# Designing a minibinder against a 2-hydroxyacid dehydrogenase

Target, a D-isomer specific 2-hydroxyacid dehydrogenase catalytic domain-containing protein: MAFANLLKALISDSLDSCCRKILQDGGLQVVEKQNLSKEELIAELQDCEGLIVRSATKVTADVINAAEKLQVVGRAGTGVDNVDLEAATRKGILVMNTPNGNSLSAAELTCGMIMCLARQIPQVTASMKDETSFKKL

Starting binder, 64 residues: SPLVRLPFRDKNGDWASLDADIDNDERTVTFEIAGSDAPPVTYEADSLLDALEIVEAYWERLVQ

Structure prediction before any mutation:
Amino acid sequence: MAFANLLKALISDSLDSCCRKILQDGGLQVVEKQNLSKEELIAELQDCEGLIVRSATKVTADVINAAEKLQVVGRAGTGVDNVDLEAATRKGILVMNTPNGNSLSAAELTCGMIMCLARQIPQVTASMKDETSFKKL
Amino acid sequence: SPLVRLPFRDKNGDWASLDADIDNDERTVTFEIAGSDAPPVTYEADSLLDALEIVEAYWERLVQ
Repeated sequence: MAFANLLKALISDSLDSCCRKILQDGGLQVVEKQNLSKEELIAELQDCEGLIVRSATKVTADVINAAEKLQVVGRAGTGVDNVDLEAATRKGILVMNTPNGNSLSAAELTCGMIMCLARQIPQVTASMKDETSFKKL
Repeated sequence: SPLVRLPFRDKNGDWASLDADIDNDERTVTFEIAGSDAPPVTYEADSLLDALEIVEAYWERLVQ
């Protein structure tokens, strides 16, 4: 198990509608809002487990510390310089990016990866994989 | 290549980070603990889904 149940995600930057669809198909409620002030961002995050950004949203330590339910931050694109990684680690928050991130495929990949890591498929749980079947190089 | 930074508590109860670098072109996933001197560990991953399964399994061992 990687995450507790993800129920709601905020997409706070302009991203292709495929991101909303991927998350909704995975069972999440999705809120899409852009150009939020820091105070508005903190308010929106109070009931969100996921946050999807590109480069415009600043995910600073004070945002992270105030986001009590946040479990995952996905950044569509190369780099994570707009996310305070140390603060995220101290709160047990997973952070990911997709470095080919100027296109639909990067945003789509980010959302798909979040759903793969978070989803409990009825027939599969995270603890059922036998790591000895993986080929170490 | 996608990078996933995964937080975990080490055996002393301190927060640490596991970096998983998924390389779709080389068909690998490479793990590294941030700030550690330990060499990276690389696995073959034939697809993104395969890579994510490896990431989940590797991370689970660290959080246990």

The site comprises a target strand (L94 to T98), nearby helices and a loop at the target's C-terminus. Nothing here has been assayed: structures and effects on binding alike are a model's predictions. Below, target residues are labelled as such, and all others belong to the binder.

## Variant 1

Problem: What does V4Q/W59I, in strand 1 and the helix, do to the starting design?

Solution: Predicted affinity decreases sharply. V4 originally rests against target L94 and M96, and W59 against target A2 and L94; the variant cannot be placed reliably. Polar glutamine and smaller isoleucine may both weaken this hydrophobic packing.

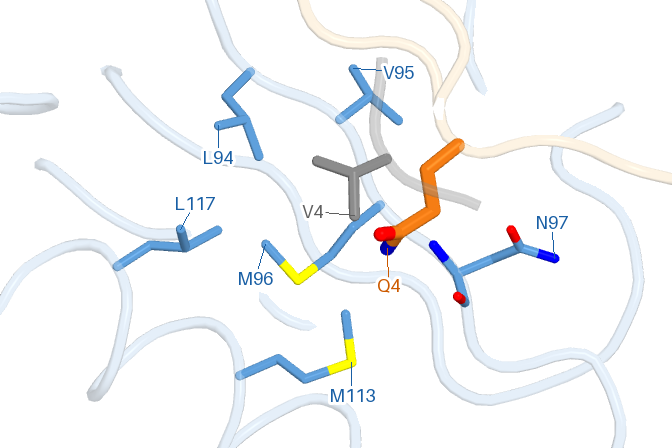
V4Q overlaid on the earlier pose near target L94 and M96, with the old side chain gray, the new orange and target residues blue. Each close-up shows one of several predicted models, with close polar atoms joined by dashes; the text counts only contacts that most of the models share.

## Variant 2

Problem: How does V4W/E53D compare with the start?

Solution: Computed binding goes far down, and no dependable pose emerges. Helix residue E53 only grazes target F134 beforehand, so the likelier cause is tryptophan crowding valine's space beside target L94 and M96.

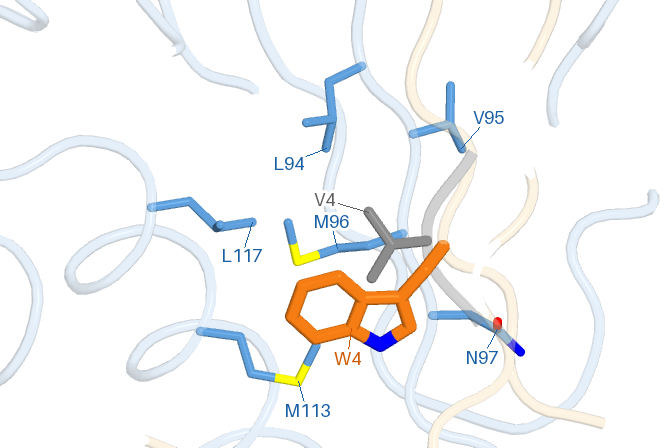
V4W overlaid on the earlier pose near target L94 and M96.

## Variant 3

Problem: What follows from L3M/R61S, in strand 1 and the helix?

Solution: Predicted affinity is essentially unchanged, and neither edit is kept. Methionine retains leucine's backbone hydrogen bond with target N97, which needs no particular side chain. Position 61 makes no lasting contact either way.

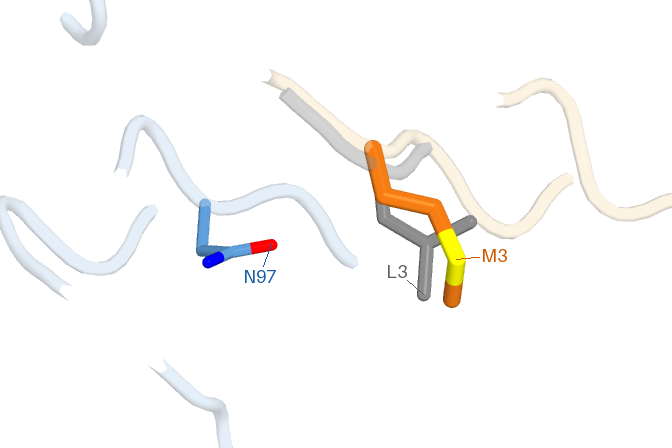
L3M beside target N97.

## Variant 4

Problem: How does Y43I/R61H, in strand 4 and the helix, fare?

Solution: Predicted affinity is lower, and the pose becomes uncertain. Y43 originally lies against target F134 and K136, while R61 has no steady partner, so losing the broad aromatic ring is the more plausible cause.

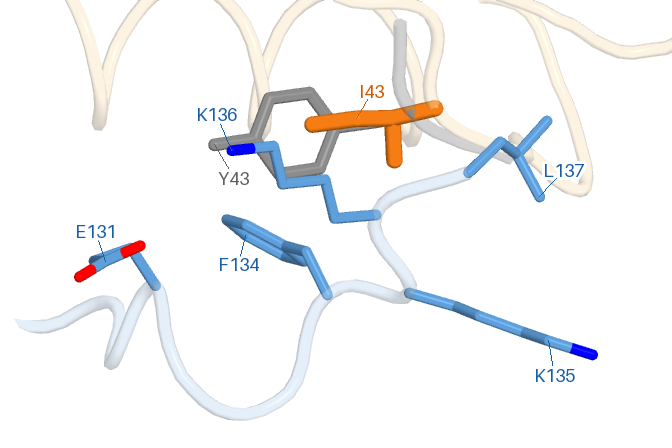
Y43I overlaid on the earlier pose near target F134 and K136.

## Variant 5

Problem: What happens with L48S/I54N, both in the helix?

Solution: Computed binding goes down steeply, leaving no reliable placement. In the start, L48 meets target L109 and M113, and I54 meets target F134. Polar replacements probably suit these greasy partners poorly, though either edit could dominate.

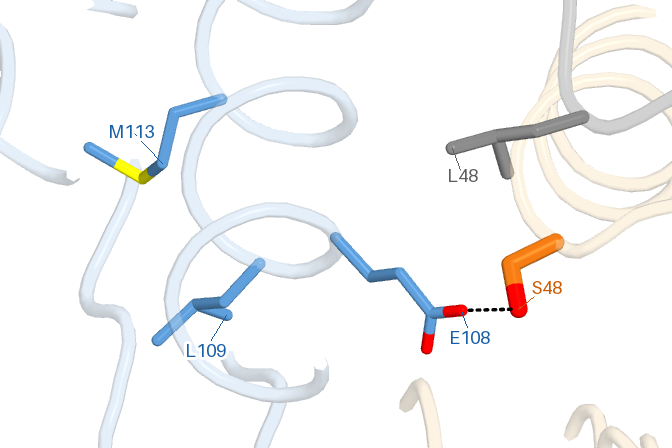
L48S near target L109 and M113.

## Variant 6

Problem: What is the effect of L6S/E56I, in strand 1 and the helix?

Solution: Predicted affinity decreases. Serine scarcely reaches target L94, against which leucine packs. The binder shifts, and position 56 goes from brushing target M1 to resting on target L117 and V124, apparently without making up the loss.

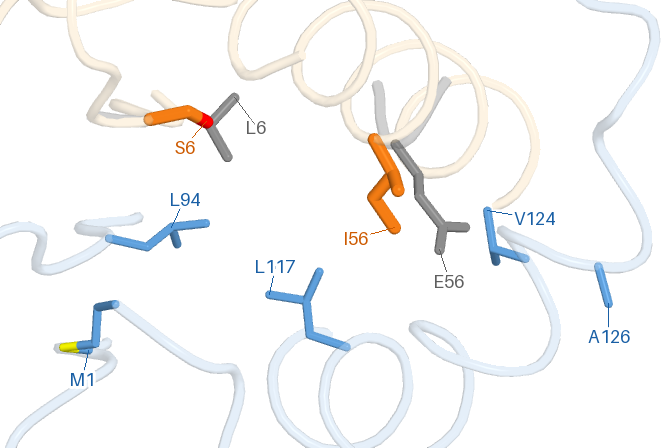
L6S/E56I near target L94, L117 and V124.

## Variant 7

Problem: Where does R5P/A16E, in strands 1 and 2, rank?

Solution: Predicted affinity is far lower, with no trustworthy pose. Beforehand, R5 leans on target L85 and pairs its backbone with target V95, while A16 skims target T89. Proline lacks an amide hydrogen and probably disrupts the strand pairing.

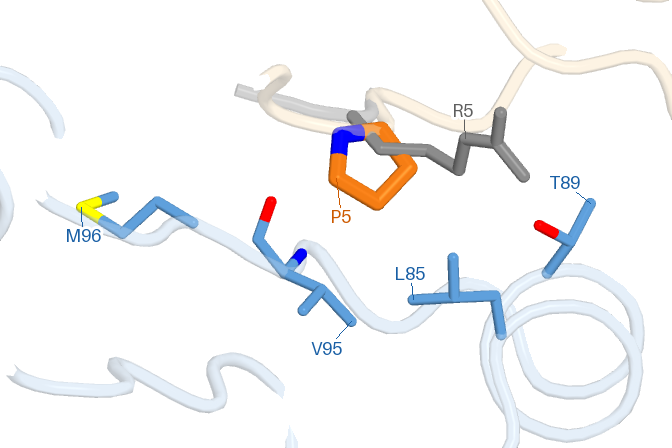
R5P overlaid on the earlier pose near target L85 and V95.

## Variant 8

Problem: What does L3H/N24P, in strand 1 and a loop, do?

Solution: Predicted affinity increases greatly, making this the best design so far. H3 keeps the backbone bond with target N97, and position 24 has no steady contact before or after. R5 gains a hydrogen bond to target N97, but some contacts with target T89, P99 and L109 lapse. These changes hardly explain so large a gain; proline may stiffen its loop.

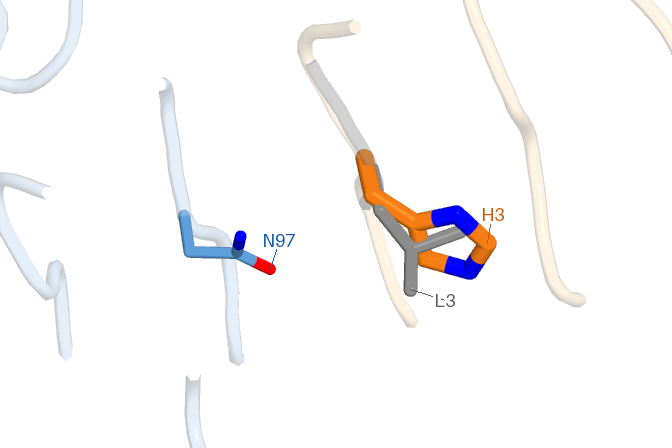
L3H beside target N97.

## Variant 9

Problem: With L3H/N24P carried forward, how does S17A/V63R fare?

Solution: Computed binding goes up, and both edits are kept. In strand 2, alanine grazes target T89 just as serine does, while R63 in the helix newly brushes target M1 and A2. Elsewhere, P24 meets target F134 and L48 gains a backbone bond with target T132, although R5 loses its bond to target N97. Neither edit can be credited alone.

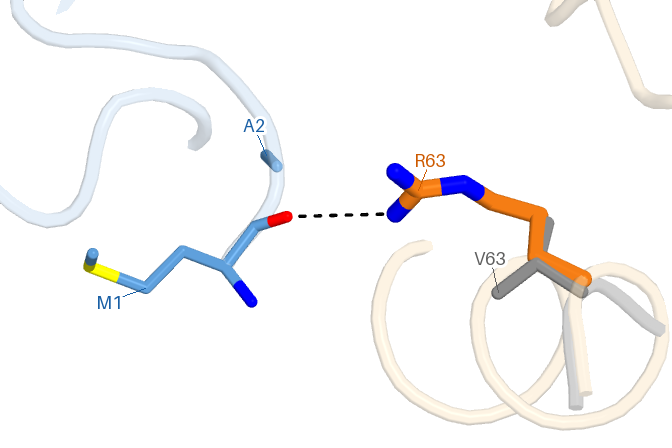
V63R near target M1 and A2.

## Variant 10

Problem: How does P7I/S47I, in strand 1 and a loop, compare with the best design so far?

Solution: Predicted affinity is much lower, and the placement is unresolved. P7 nestles against target T89, G92, I93 and L94, whereas S47 only skims target T132 and F134. Branched isoleucine may fit poorly where the compact ring sits.

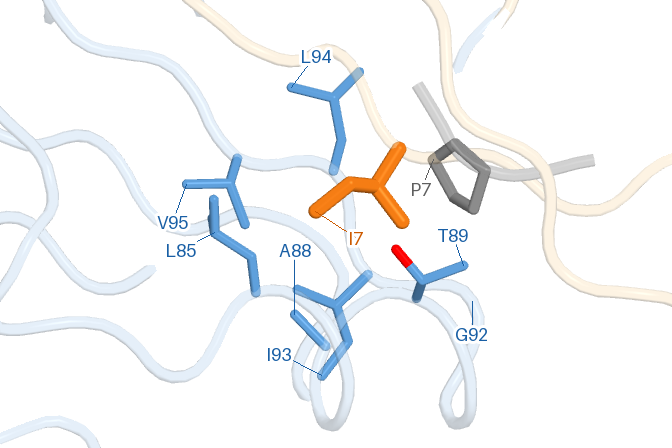
P7I overlaid on the earlier pose near target T89, G92, I93 and L94.

## Variant 11

Problem: What comes of P2V/R5S, near the binder's N-terminus?

Solution: Computed binding goes down. Valine preserves proline's packing with target T98 and M113. Serine keeps the backbone bond with target V95 but loses arginine's contact with target L85, suggesting that side-chain length matters. I22 and P24 also lose target F134.

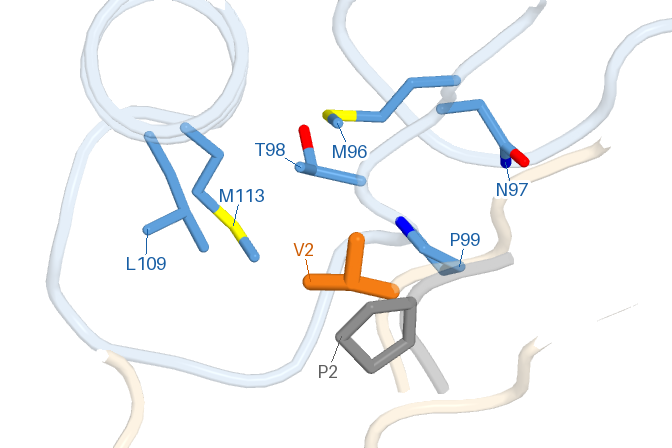
P2V near target T98 and M113.

## Variant 12

Problem: What does D46A/E56K, in a loop and the helix, change?

Solution: Predicted affinity holds about level, so neither edit is kept. Position 56 trades a salt bridge with target R119 for packing against target L117, suggesting that the bridge is dispensable. Position 46 touches the target only lightly in both designs.

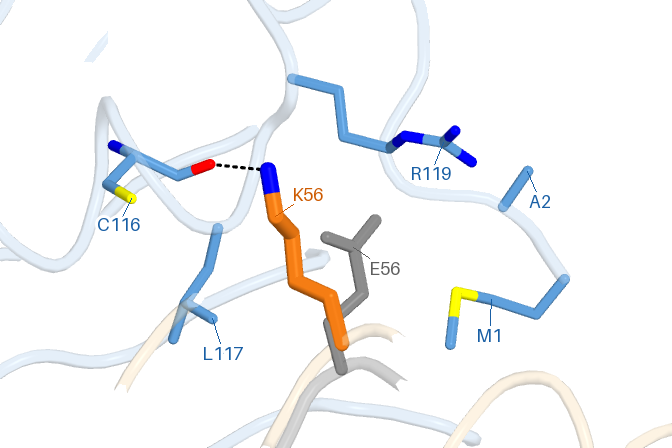
E56K near target L117 and R119.

## Variant 13

Problem: How does V4D/W15Q, in strands 1 and 2, turn out?

Solution: Predicted affinity decreases greatly, with no credible pose. Aspartate would put a charge where valine meets hydrophobic target L94 and M96. Glutamine replaces a ring that covers target T89, R90 and G92 and hydrogen-bonds to the backbone of target R90. Both edits may contribute.

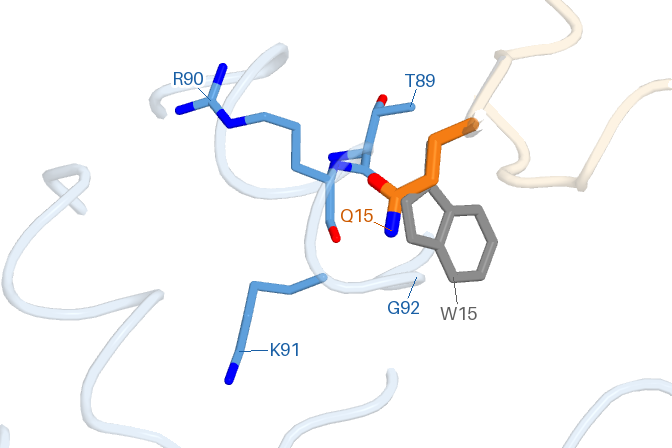
W15Q overlaid on the earlier pose near target T89, R90 and G92.

## Variant 14

Problem: What is the result of S1W/W15N?

Solution: Computed binding goes down sharply. Terminal position 1 still only brushes target N97 and P99, while N15 retains just the packing with target R90, and the binder shifts. Losing the broad surface and hydrogen bond of W15 is the likely cause.

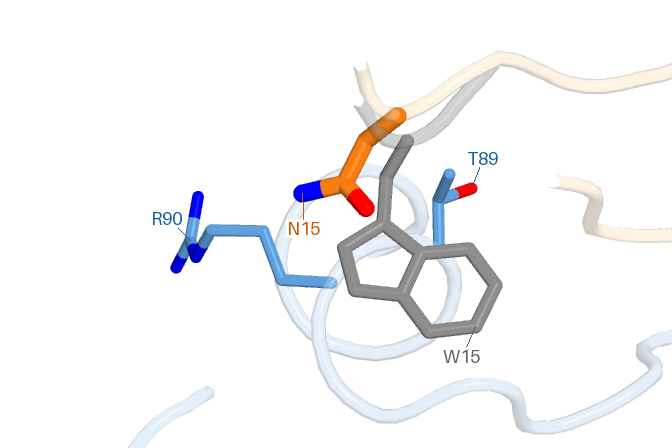
W15N near target T89 and R90.

## Variant 15

Problem: Where does P2V/R27D, in the opening loop and strand 3, rank?

Solution: Predicted affinity is lower. This time valine loses proline's close fit with target T98 and M113, and position 27 lets go of target F134. The binder shifts, bringing strand 4 against target K136 and L137. Both P2V variants lose ground, which implicates that edit without isolating it.

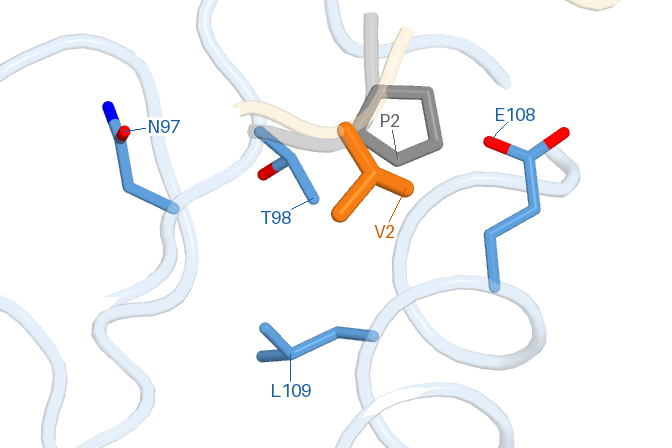
P2V near target N97, T98 and L109.

## Variant 16

Problem: What happens with P2F/P7Y?

Solution: Predicted affinity is far lower. The binder adopts a different pose: F2 leaves target T98 and M113 and merely grazes target E108, while Y7 leaves the patch around target G92 to pair with target V95, previously R5's partner. The larger rings may push the strand out of register.

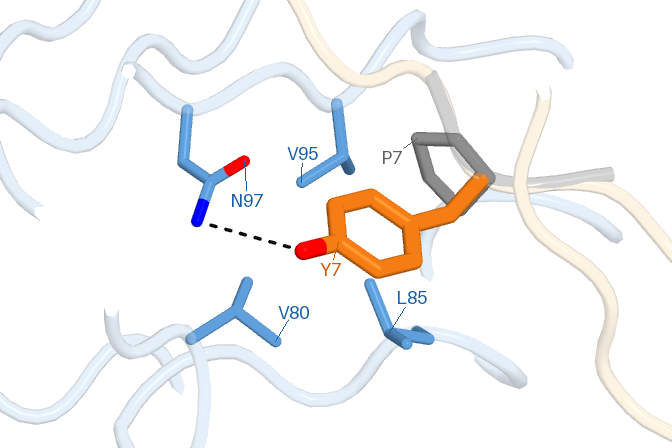
P7Y near target V80, L85, V95 and N97, with the old binder overlaid on the new pose.

## Variant 17

Problem: How does R27A/E56A, in strand 3 and the helix, fare?

Solution: Predicted affinity is higher, and both edits are kept. Position 27 loses target F134, while position 56 exchanges its salt bridge with target R119 for packing against target Q120, I121 and V124. In the shifted pose, T42 gains a backbone bond with target L137. Small alanine may let the helix settle closer, though the two edits cannot be separated.

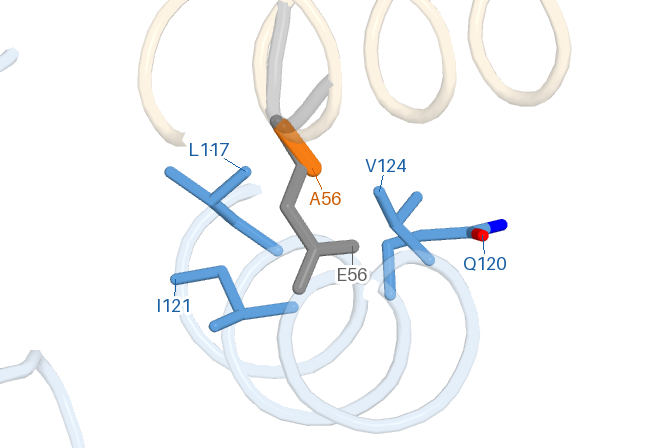
E56A near target Q120, I121 and V124.

## The best design

The overall best carries L3H/S17A/N24P/R27A/E56A/V63R. Its interface is modelled with confidence, and its predicted affinity is far higher than the start's.

Final sequence: SPHVRLPFRDKNGDWAALDADIDPDEATVTFEIAGSDAPPVTYEADSLLDALEIVAAYWERLRQ

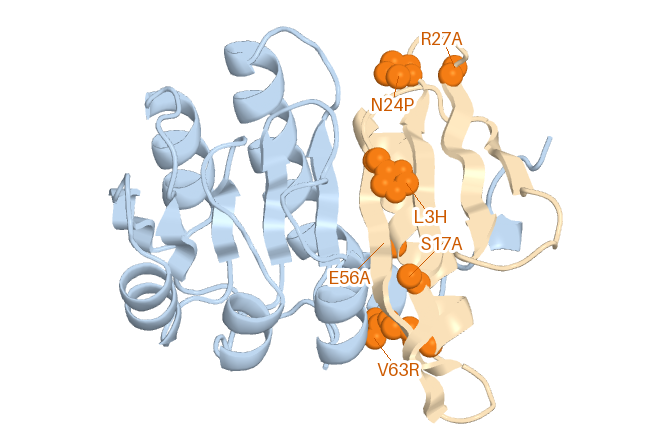
The final complex, with the target pale blue, the binder pale orange and side chains that differ from the start as orange spheres.

## What this target wants

The predictions favor a first strand whose backbone pairs with target N97 and V95 through positions 3 and 5. Around it they favor compact prolines at 2 and 7, a small hydrophobic residue at 4, a long side chain at 5, leucine at 6 and tryptophan at 15. Position 3 accepts varied side chains.

Strand 4 pairs with the target's terminal loop through T42 and E44, with aromatic Y43 against target F134. In the helix, the models favor hydrophobic L48, I54 and W59, together with alanine at 56; E53 and R61 add salt bridges in the final pose.

They disfavor polar replacements at the hydrophobic contacts, bulky residues at 4 or 7, and proline at 5. Because the edits come in pairs, each single-position preference remains an inference.